User: How can a nanobody grip a surface where greasy strand residues lie beside acidic and amide side chains? The target is the phytocyanin domain of Arabidopsis thaliana early nodulin-like protein 18.

Target: KNYTVGESTGWFDIQERPSANYQKWADSKSFSLGDFLIFNTDSNHSVVQTYDFKTYKDCDYDNNENNDTTEWSAANPSATSPVPVSISVPLVKEGSNYFFSGNYDGEQCKFGQHFMINVTH

Starting nanobody: QVQLQESGGGLVQPGGSLRLSCAASGFTEEVLLQSWVRQAPGEGREWVSDILVSIGRTFYADSVKGRFTIARDNVKNTLYLLMDSLKSDDTAVYYCARIETRRTRRRIAEEHWGQGTQVTVSS

Structure prediction before any mutation:
């Protein structure tokens, strides 16, 4: 299954989308291995995925020594200015999966651009 | 960077079979997931099948379950889609895609696509 994160609000800075509530969106869904999360956003945004709670809690996008953390980017980042992109993230590990923005050294994450899900078999 | 090239498409009668191939060449990285996606004329892209490399699990869209089989050949670095019992609504351009991960200062995941191969199911 494909799940569109935030539905029509997309994946953007909280100031850009003040009505976005990513955790509320996440809490309404059930997630299984092989599902995809679709982040509709632009080329100025990234998705940080981690399995490490401390990394997520601290919005520590700059943790370079953690194999539990992956940055997802669009397939064709060739524009000189922001363009619409969709980032597709497969759910490949059971248990807690944490997602957050790395923008502005993790400040957008601290403002609320983050969510967690539980992935089942 | 990896380059993906599909082959094996063509014209086939309803009930027929085809095997699609997706050869990977160039600089390759660790593969997380490989996919087949199709696009019929005037339609959006439709997911067909995935294989999660780390656990070897396969997934299929309901529209193709029991008829299509996804398979990997690691030695040839080639992804296959075995299509049986083809129907007219299977007519589409079929694309392979894969997600690779690489390490720089952090682990990064990127999606790569092939050019597509035409499958036409017509009486």
């Amino acid at each position: 299954k494909n799940y569109t994160v935030g539905e029509s609000t997309g994946w953007f800075d909280i100031q850009e989308r003040p009505s976005a509530n990513y955790q509320k969106w996440a809490d309404s869904k059930s997630f299984s291995l092989g599902d995809f999360l679709i982040f509709n956003t632009d080329s100025n945004h990234s998705v940080v995925q981690t399995y490490d709670f401390k990394t997520y809690k601290d919005c520590d996008y700059d943790n370079n020594e953690n194999n539990d953390t992956t940055e997802w980017s669009a397939a064709n980042p060739s524009a000189t200015s922001p363009v619409p992109v969709s980032i597709s993230v497969p759910l490949v590990k059971e248990g807690s999966n944490y997602f957050f923005s790395g923008n502005y050294d993790g400040e957008q994450c601290k403002f609320g651009q983050h969510f967690m899900i539980n992935v089942t078999h | 960077q990896v380059q993906l090239q599909e082959s094996g498409g063509g014209l086939v009668q309803p009930g027929g079979s085809l095997r699609l191939s997706c050869a990977a060449s160039g600089f390759t990285e660790e593969v997380l997931l490989q996919s087949w996606v199709r696009q019929a004329p005037g339609e959006g892209r439709e997911w067909v099948s995935d294989i999660l490399v780390s656990i070897g699990r396969t997934f299929y869209a309901d529209s193709v379950k029991g008829r299509f089989t996804i398979a990997r050949d690691n030695v040839k670095n080639t992804l296959y889609l075995l299509m049986d019992s083809l129907k007219s609504d299977d007519t589409a351009v079929y694309y392979c895609a894969r997600i690779e991960t690489r390490r720089t200062r952090r682990r990064i995941a990127e999606e790569h696509w092939g050019q597509g191969t035409q499958v036409t199911v017509s009486s």

Model: It has to cover the target's nonpolar F36, W72 and P90 while offering polar partners to D62, N64, N67 and E71, which otherwise bond with water. All structures and binding changes here are computed, with no measurement to confirm them. Numbering is sequential along each chain, not by an antibody scheme, and each variant is compared with the reference, the best design so far.

User: What does I55Q/R57N do in CDR2?

Model: Binder I55 grazes target L33, while R57 lies against target H121 and hydrogen-bonds to it. Predicted affinity falls slightly. No reliable pose emerges, and the two changes cannot be judged separately.

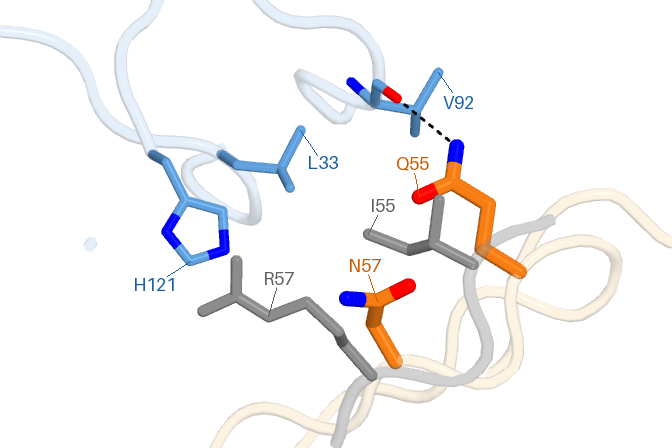
I55Q/R57N near target L33, V92 and H121, with old side chains gray, new ones orange and target residues blue. These views use one predicted model apiece and draw its polar contacts as dashes; the text counts only contacts that most of the models share.

User: And D50I/R103H?

Model: D50 in CDR2 rests on target F36, and R103 in CDR3 hydrogen-bonds to target N67. The pair lowers predicted affinity and leaves the binding mode uncertain. Isoleucine might seem a natural neighbor for phenylalanine, but the histidine could mask any benefit.

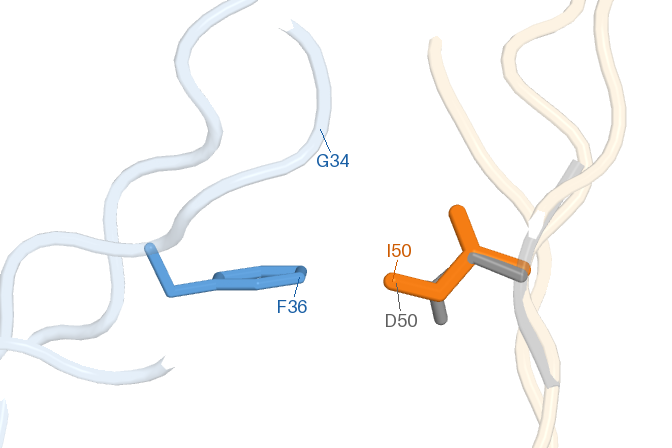
D50I beside target G34 and F36.

User: What about R107A in CDR3?

Model: The arginine contacts target T70, and its backbone pairs with that of target E71. Predicted affinity falls. There is no dependable pose, but alanine can make the same backbone bond, so the side chain itself probably contributes.

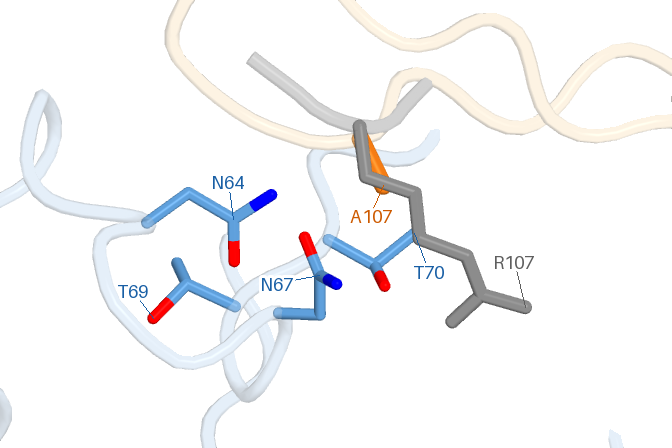
R107A with target N64, N67, T69 and T70.

User: Does a change as small as I99V register?

Model: I99, in CDR3, sits against target W72 and P90. With valine, predicted affinity drops. The complex is not modelled with confidence, though losing a carbon plausibly leaves this nonpolar patch underfilled.

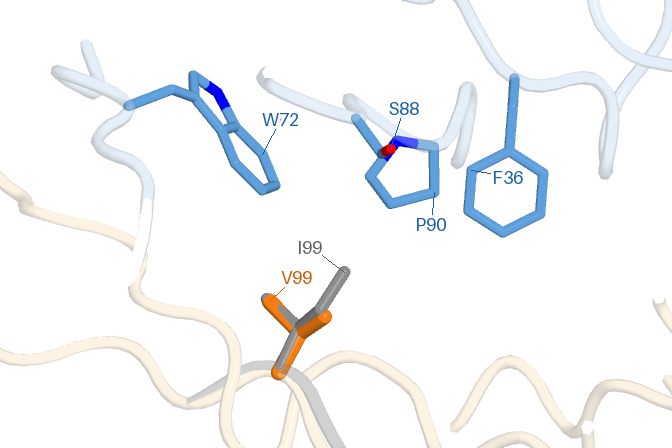
I99V among target F36, W72, S88 and P90.

User: How does R103T fare?

Model: This replaces the arginine that bonds to target N67, with no accompanying change. Predicted affinity probably falls. Threonine may be too short to reach that loop, although its placement is uncertain.

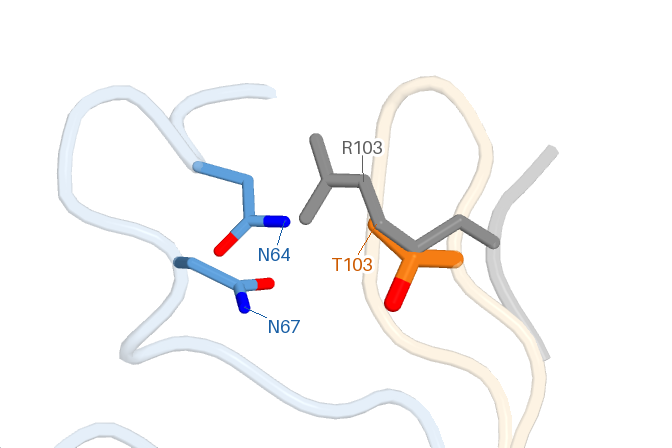
R103T near target N64 and N67.

User: What happens with I99E?

Model: A carboxylate replaces the hydrocarbon touching target W72 and P90. Predicted affinity falls, and no trustworthy pose results. Burying a charge is costly, and together with valine this suggests the position needs both bulk and nonpolar character.

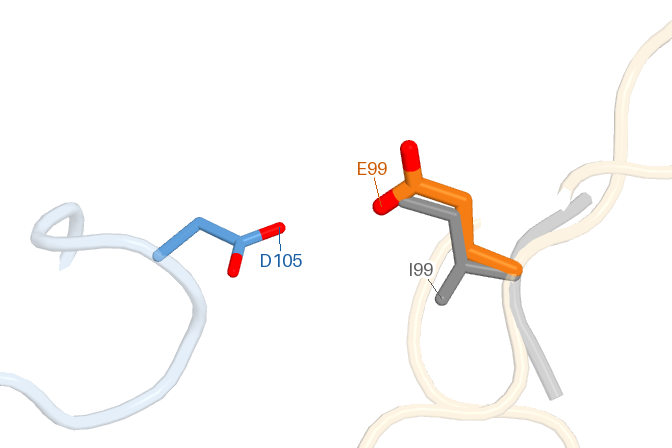
I99E with target D105, the old binder overlaid on the new pose.

User: And I108Q/A109Y in CDR3?

Model: I108 only brushes target T70 and E71, whereas A109 pairs backbones with target E71 and nestles against W72. Together the changes reduce predicted affinity. Tyrosine could crowd the paired backbones, but with two changes and no settled pose, that is conjecture.

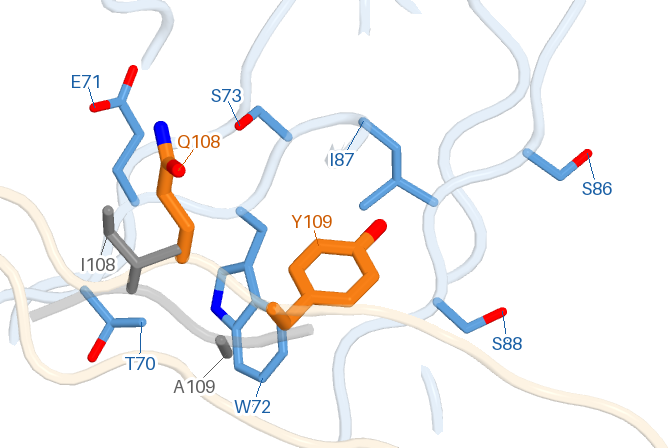
I108Q/A109Y with target residues including T70, E71, W72 and S73.

User: What does R57Q do?

Model: It exchanges the arginine that touches and bonds to target H121 for a shorter, neutral amide. Predicted affinity goes down. The new geometry is unclear, but being able to hydrogen-bond is apparently not enough here.

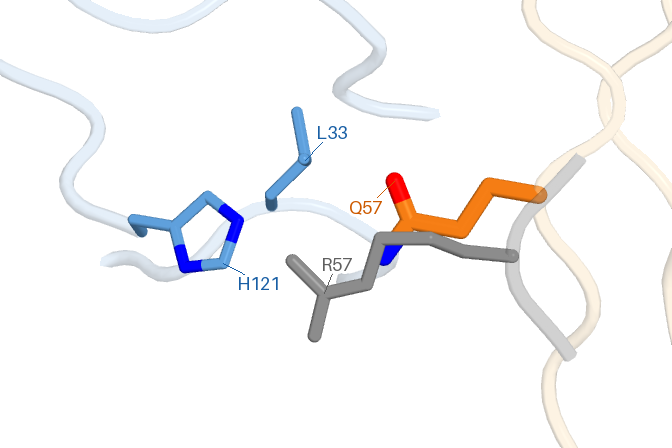
R57Q beside target L33 and H121.

User: What about L32W in CDR1?

Model: The leucine lies against target W72 and V92. Tryptophan brings a fall in predicted affinity, with no convincing pose. Its rigid double ring may be too large for the space, even though the surroundings are nonpolar.

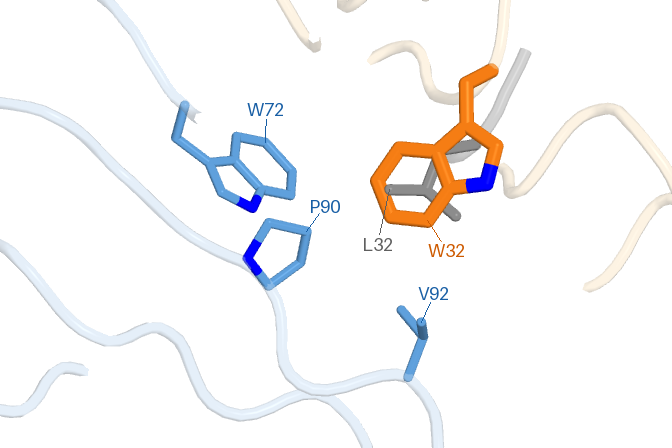
L32W with target W72, P90 and V92.

User: And R106Y?

Model: This CDR3 arginine forms salt bridges with target D62 and E71 and leans on Y61 and E71. Predicted affinity falls. Tyrosine cannot be placed reliably, but it has no positive charge to offer the two acids, which likely matters.

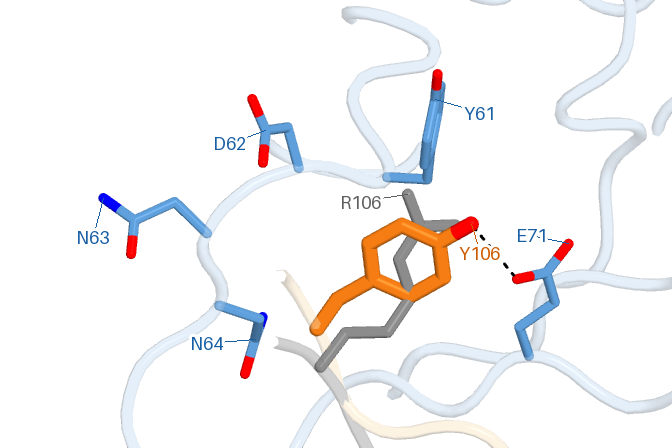
R106Y near target Y61, D62, N64 and E71.

User: How about D50T/R106N?

Model: The changes replace the aspartate on target F36 and the arginine bridging target D62 and E71. Predicted affinity declines, and the arrangement is unresolved. Lost salt bridges are a plausible cause, though the share due to D50T is unknown.

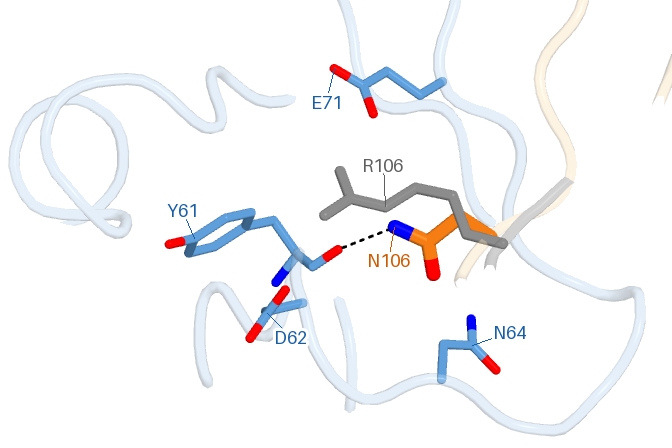
R106N with target Y61, D62, N64 and E71.

User: What does V31I do?

Model: V31, in CDR1, makes no persistent contact with the target. Predicted affinity rises slightly, so V31I joins the reference. Isoleucine makes no lasting contact either, and binder R57 stops resting against target H121 while keeping its hydrogen bond. The contacts do not explain the gain.

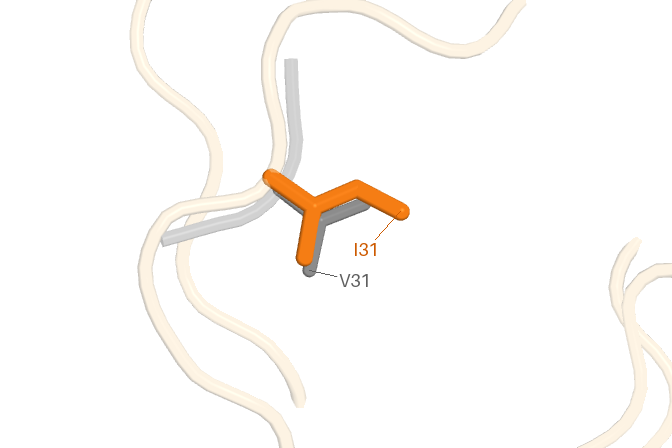
V31I, with no target residue near enough to draw.

User: On that background, what about R57M?

Model: The change removes the arginine's hydrogen bond to target H121. Predicted affinity holds about level, and the reference keeps R57. Methionine lies against target L33 and H121, and binder L52 gains contact with target G34. Nonpolar contact may compensate for the bond in a way that the amides tried earlier cannot.

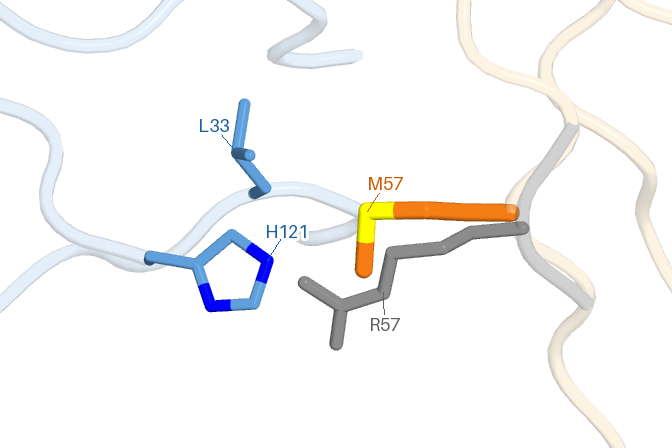
R57M beside target L33 and H121.

User: And T101V/R105G in CDR3?

Model: T101 has no stable target contact, while R105 in the current reference forms a salt bridge with target D62. Predicted affinity rises sharply, and both changes are carried forward. V101 just brushes target T70, and G105 grazes target N64. Binder R107 now lies against target N67, while R106 loses its close packing with target E71 but retains the salt bridge.

Glycine may let the loop bend more favorably, or valine may stabilize its shape, but neither is tested alone. A modelled salt bridge can evidently be given up in a variant that improves overall.

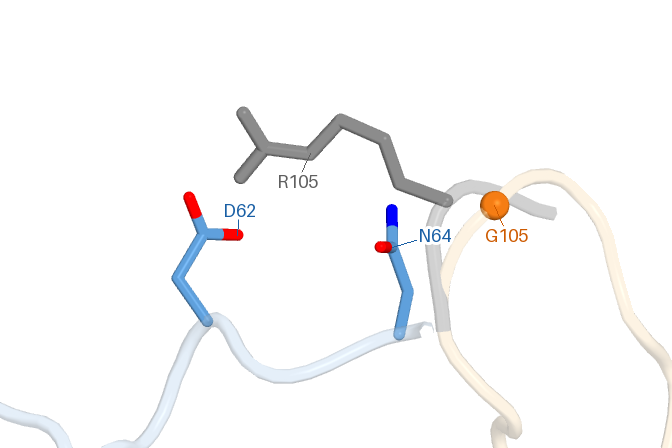
R105G near target D62 and N64.

User: What happens with A109N?

Model: The alanine still touches target W72 and shares a backbone hydrogen bond with target E71. Predicted affinity falls steeply, and no credible pose is found. Where the backbones approach so closely, there is probably little room for a larger, polar side chain.

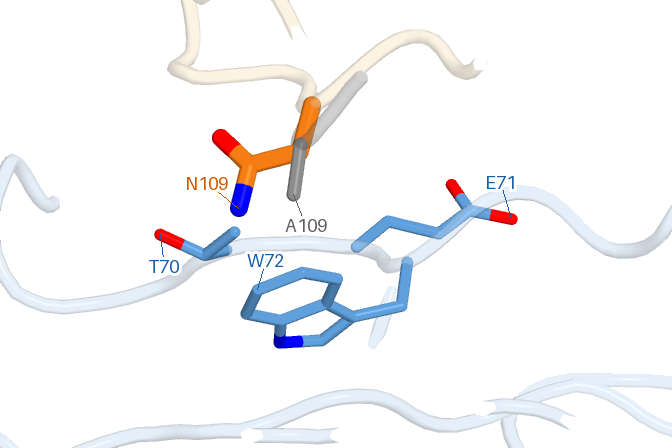
A109N with target T70, E71 and W72.

User: And R103L/A109Y?

Model: R103 now hydrogen-bonds to target N67 and the backbone of N64 and N66, while A109 sits at target E71 and W72. The fall in predicted affinity is large. The pose is doubtful, but leucine's side chain cannot donate those bonds and tyrosine may not fit, so either change could be responsible.

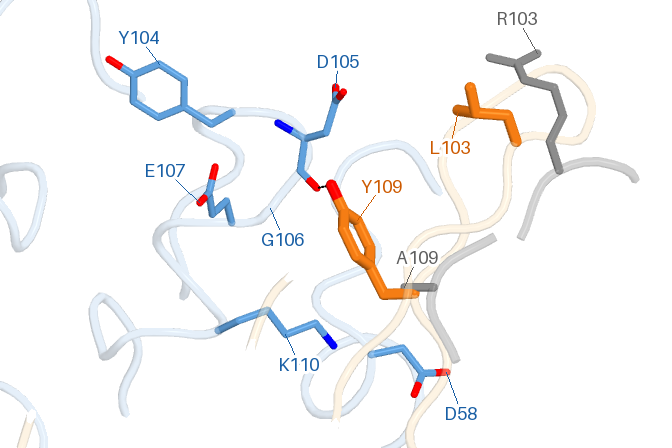
R103L/A109Y with target residues including D58, Y104, D105 and E107, the old binder overlaid on the new pose.

User: What does R106N do by itself?

Model: In this reference, the arginine presses against target D62 and pairs its charge with D62 and E71. Predicted affinity falls. Asparagine hydrogen-bonds to target D62 and touches N64. Elsewhere, binder D50 regains contact with target F36 and R57 its bond to target H121. Binder R103 trades its bond to the backbone of target N64 for one to the side chain, and R107 loses its bond to the backbone of target N67. As with tyrosine, a neutral residue seems unable to replace the salt bridges.

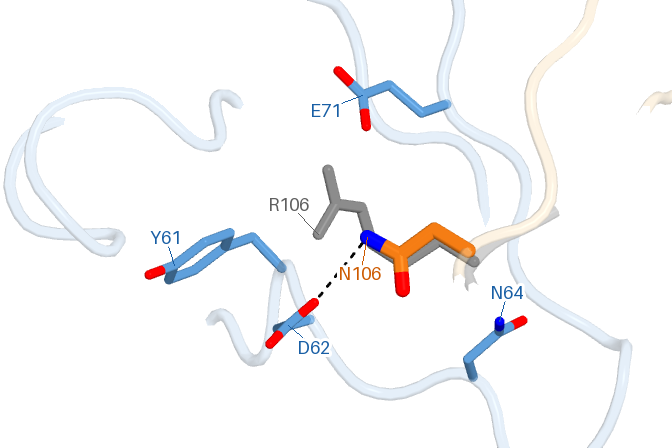
R106N among target Y61, D62, N64 and E71.

User: How does L52I/E110R fare?

Model: L52 in CDR2 contacts target L33 and V92, while E110 in CDR3 has no consistent target partner. Predicted affinity rises, and the pair enters the reference. I52 touches the same residues and R110 finds no steady partner, so contacts leave the gain unexplained. Isoleucine may fit more snugly, or the charge reversal may suit the acidic site from a distance.

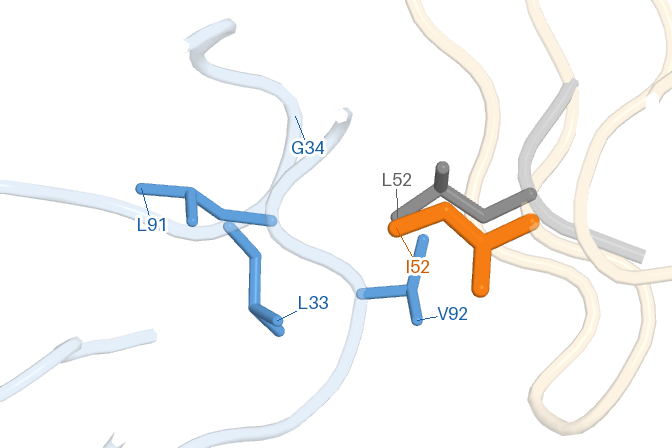
L52I with target L33, G34, L91 and V92.

User: What about R110Y?

Model: It replaces that new arginine, which holds no target residue steadily. Predicted affinity drops, so R110 stays. Tyrosine and binder I108 both touch target S73, binder A109 pairs backbones with it, and the backbone of binder R106 bonds to target N64. Added contacts thus need not help, and the result fits the idea that positive charge is useful here.

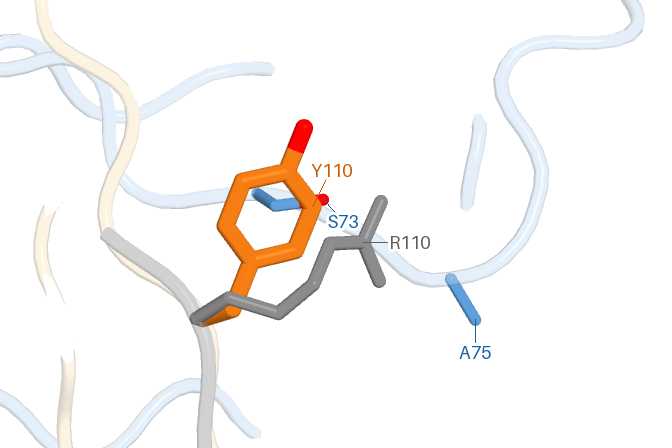
R110Y near target S73 and A75.

User: Which design comes out best overall?

Model: The one carrying V31I/L52I/T101V/R105G/E110R. Its predicted affinity is far above that of the start, and its interface is modelled with moderate confidence.

Final nanobody: QVQLQESGGGLVQPGGSLRLSCAASGFTEEILLQSWVRQAPGEGREWVSDIIVSIGRTFYADSVKGRFTIARDNVKNTLYLLMDSLKSDDTAVYYCARIEVRRTGRRIAREHWGQGTQVTVSS

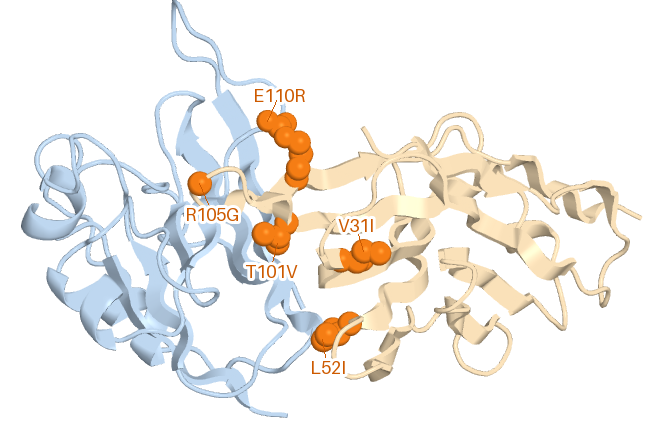
The whole final complex, with the target pale blue, the binder pale orange and side chains that differ from the start as orange spheres.

User: So what does this target want from a binder?

Model: The predictions favor well-sized nonpolar side chains over the greasy patch: binder L32 on target W72, I99 on target W72 and P90, and I52 on target L33 and V92. Binder L33 covers target F36 and P90, and binder F59 covers target L33 and G34, though no variant tests either.

On the polar side, they favor CDR3 arginines: R106 for target D62 and E71, R107 along target N67, T69 and T70, and probably R103 for the asparagine-rich loop. The backbones of binder R107 and A109 pair with target E71, and a small side chain appears best at 109. The clearer gains come from T101V/R105G and L52I/E110R, each supported only as a pair, and both leave these main contacts largely in place.

In the binder, the predictions argue against tryptophan at 32, a shorter or acidic residue at 99, an amide at 57, a neutral residue at 106, trimming 107 to alanine, and enlarging 109.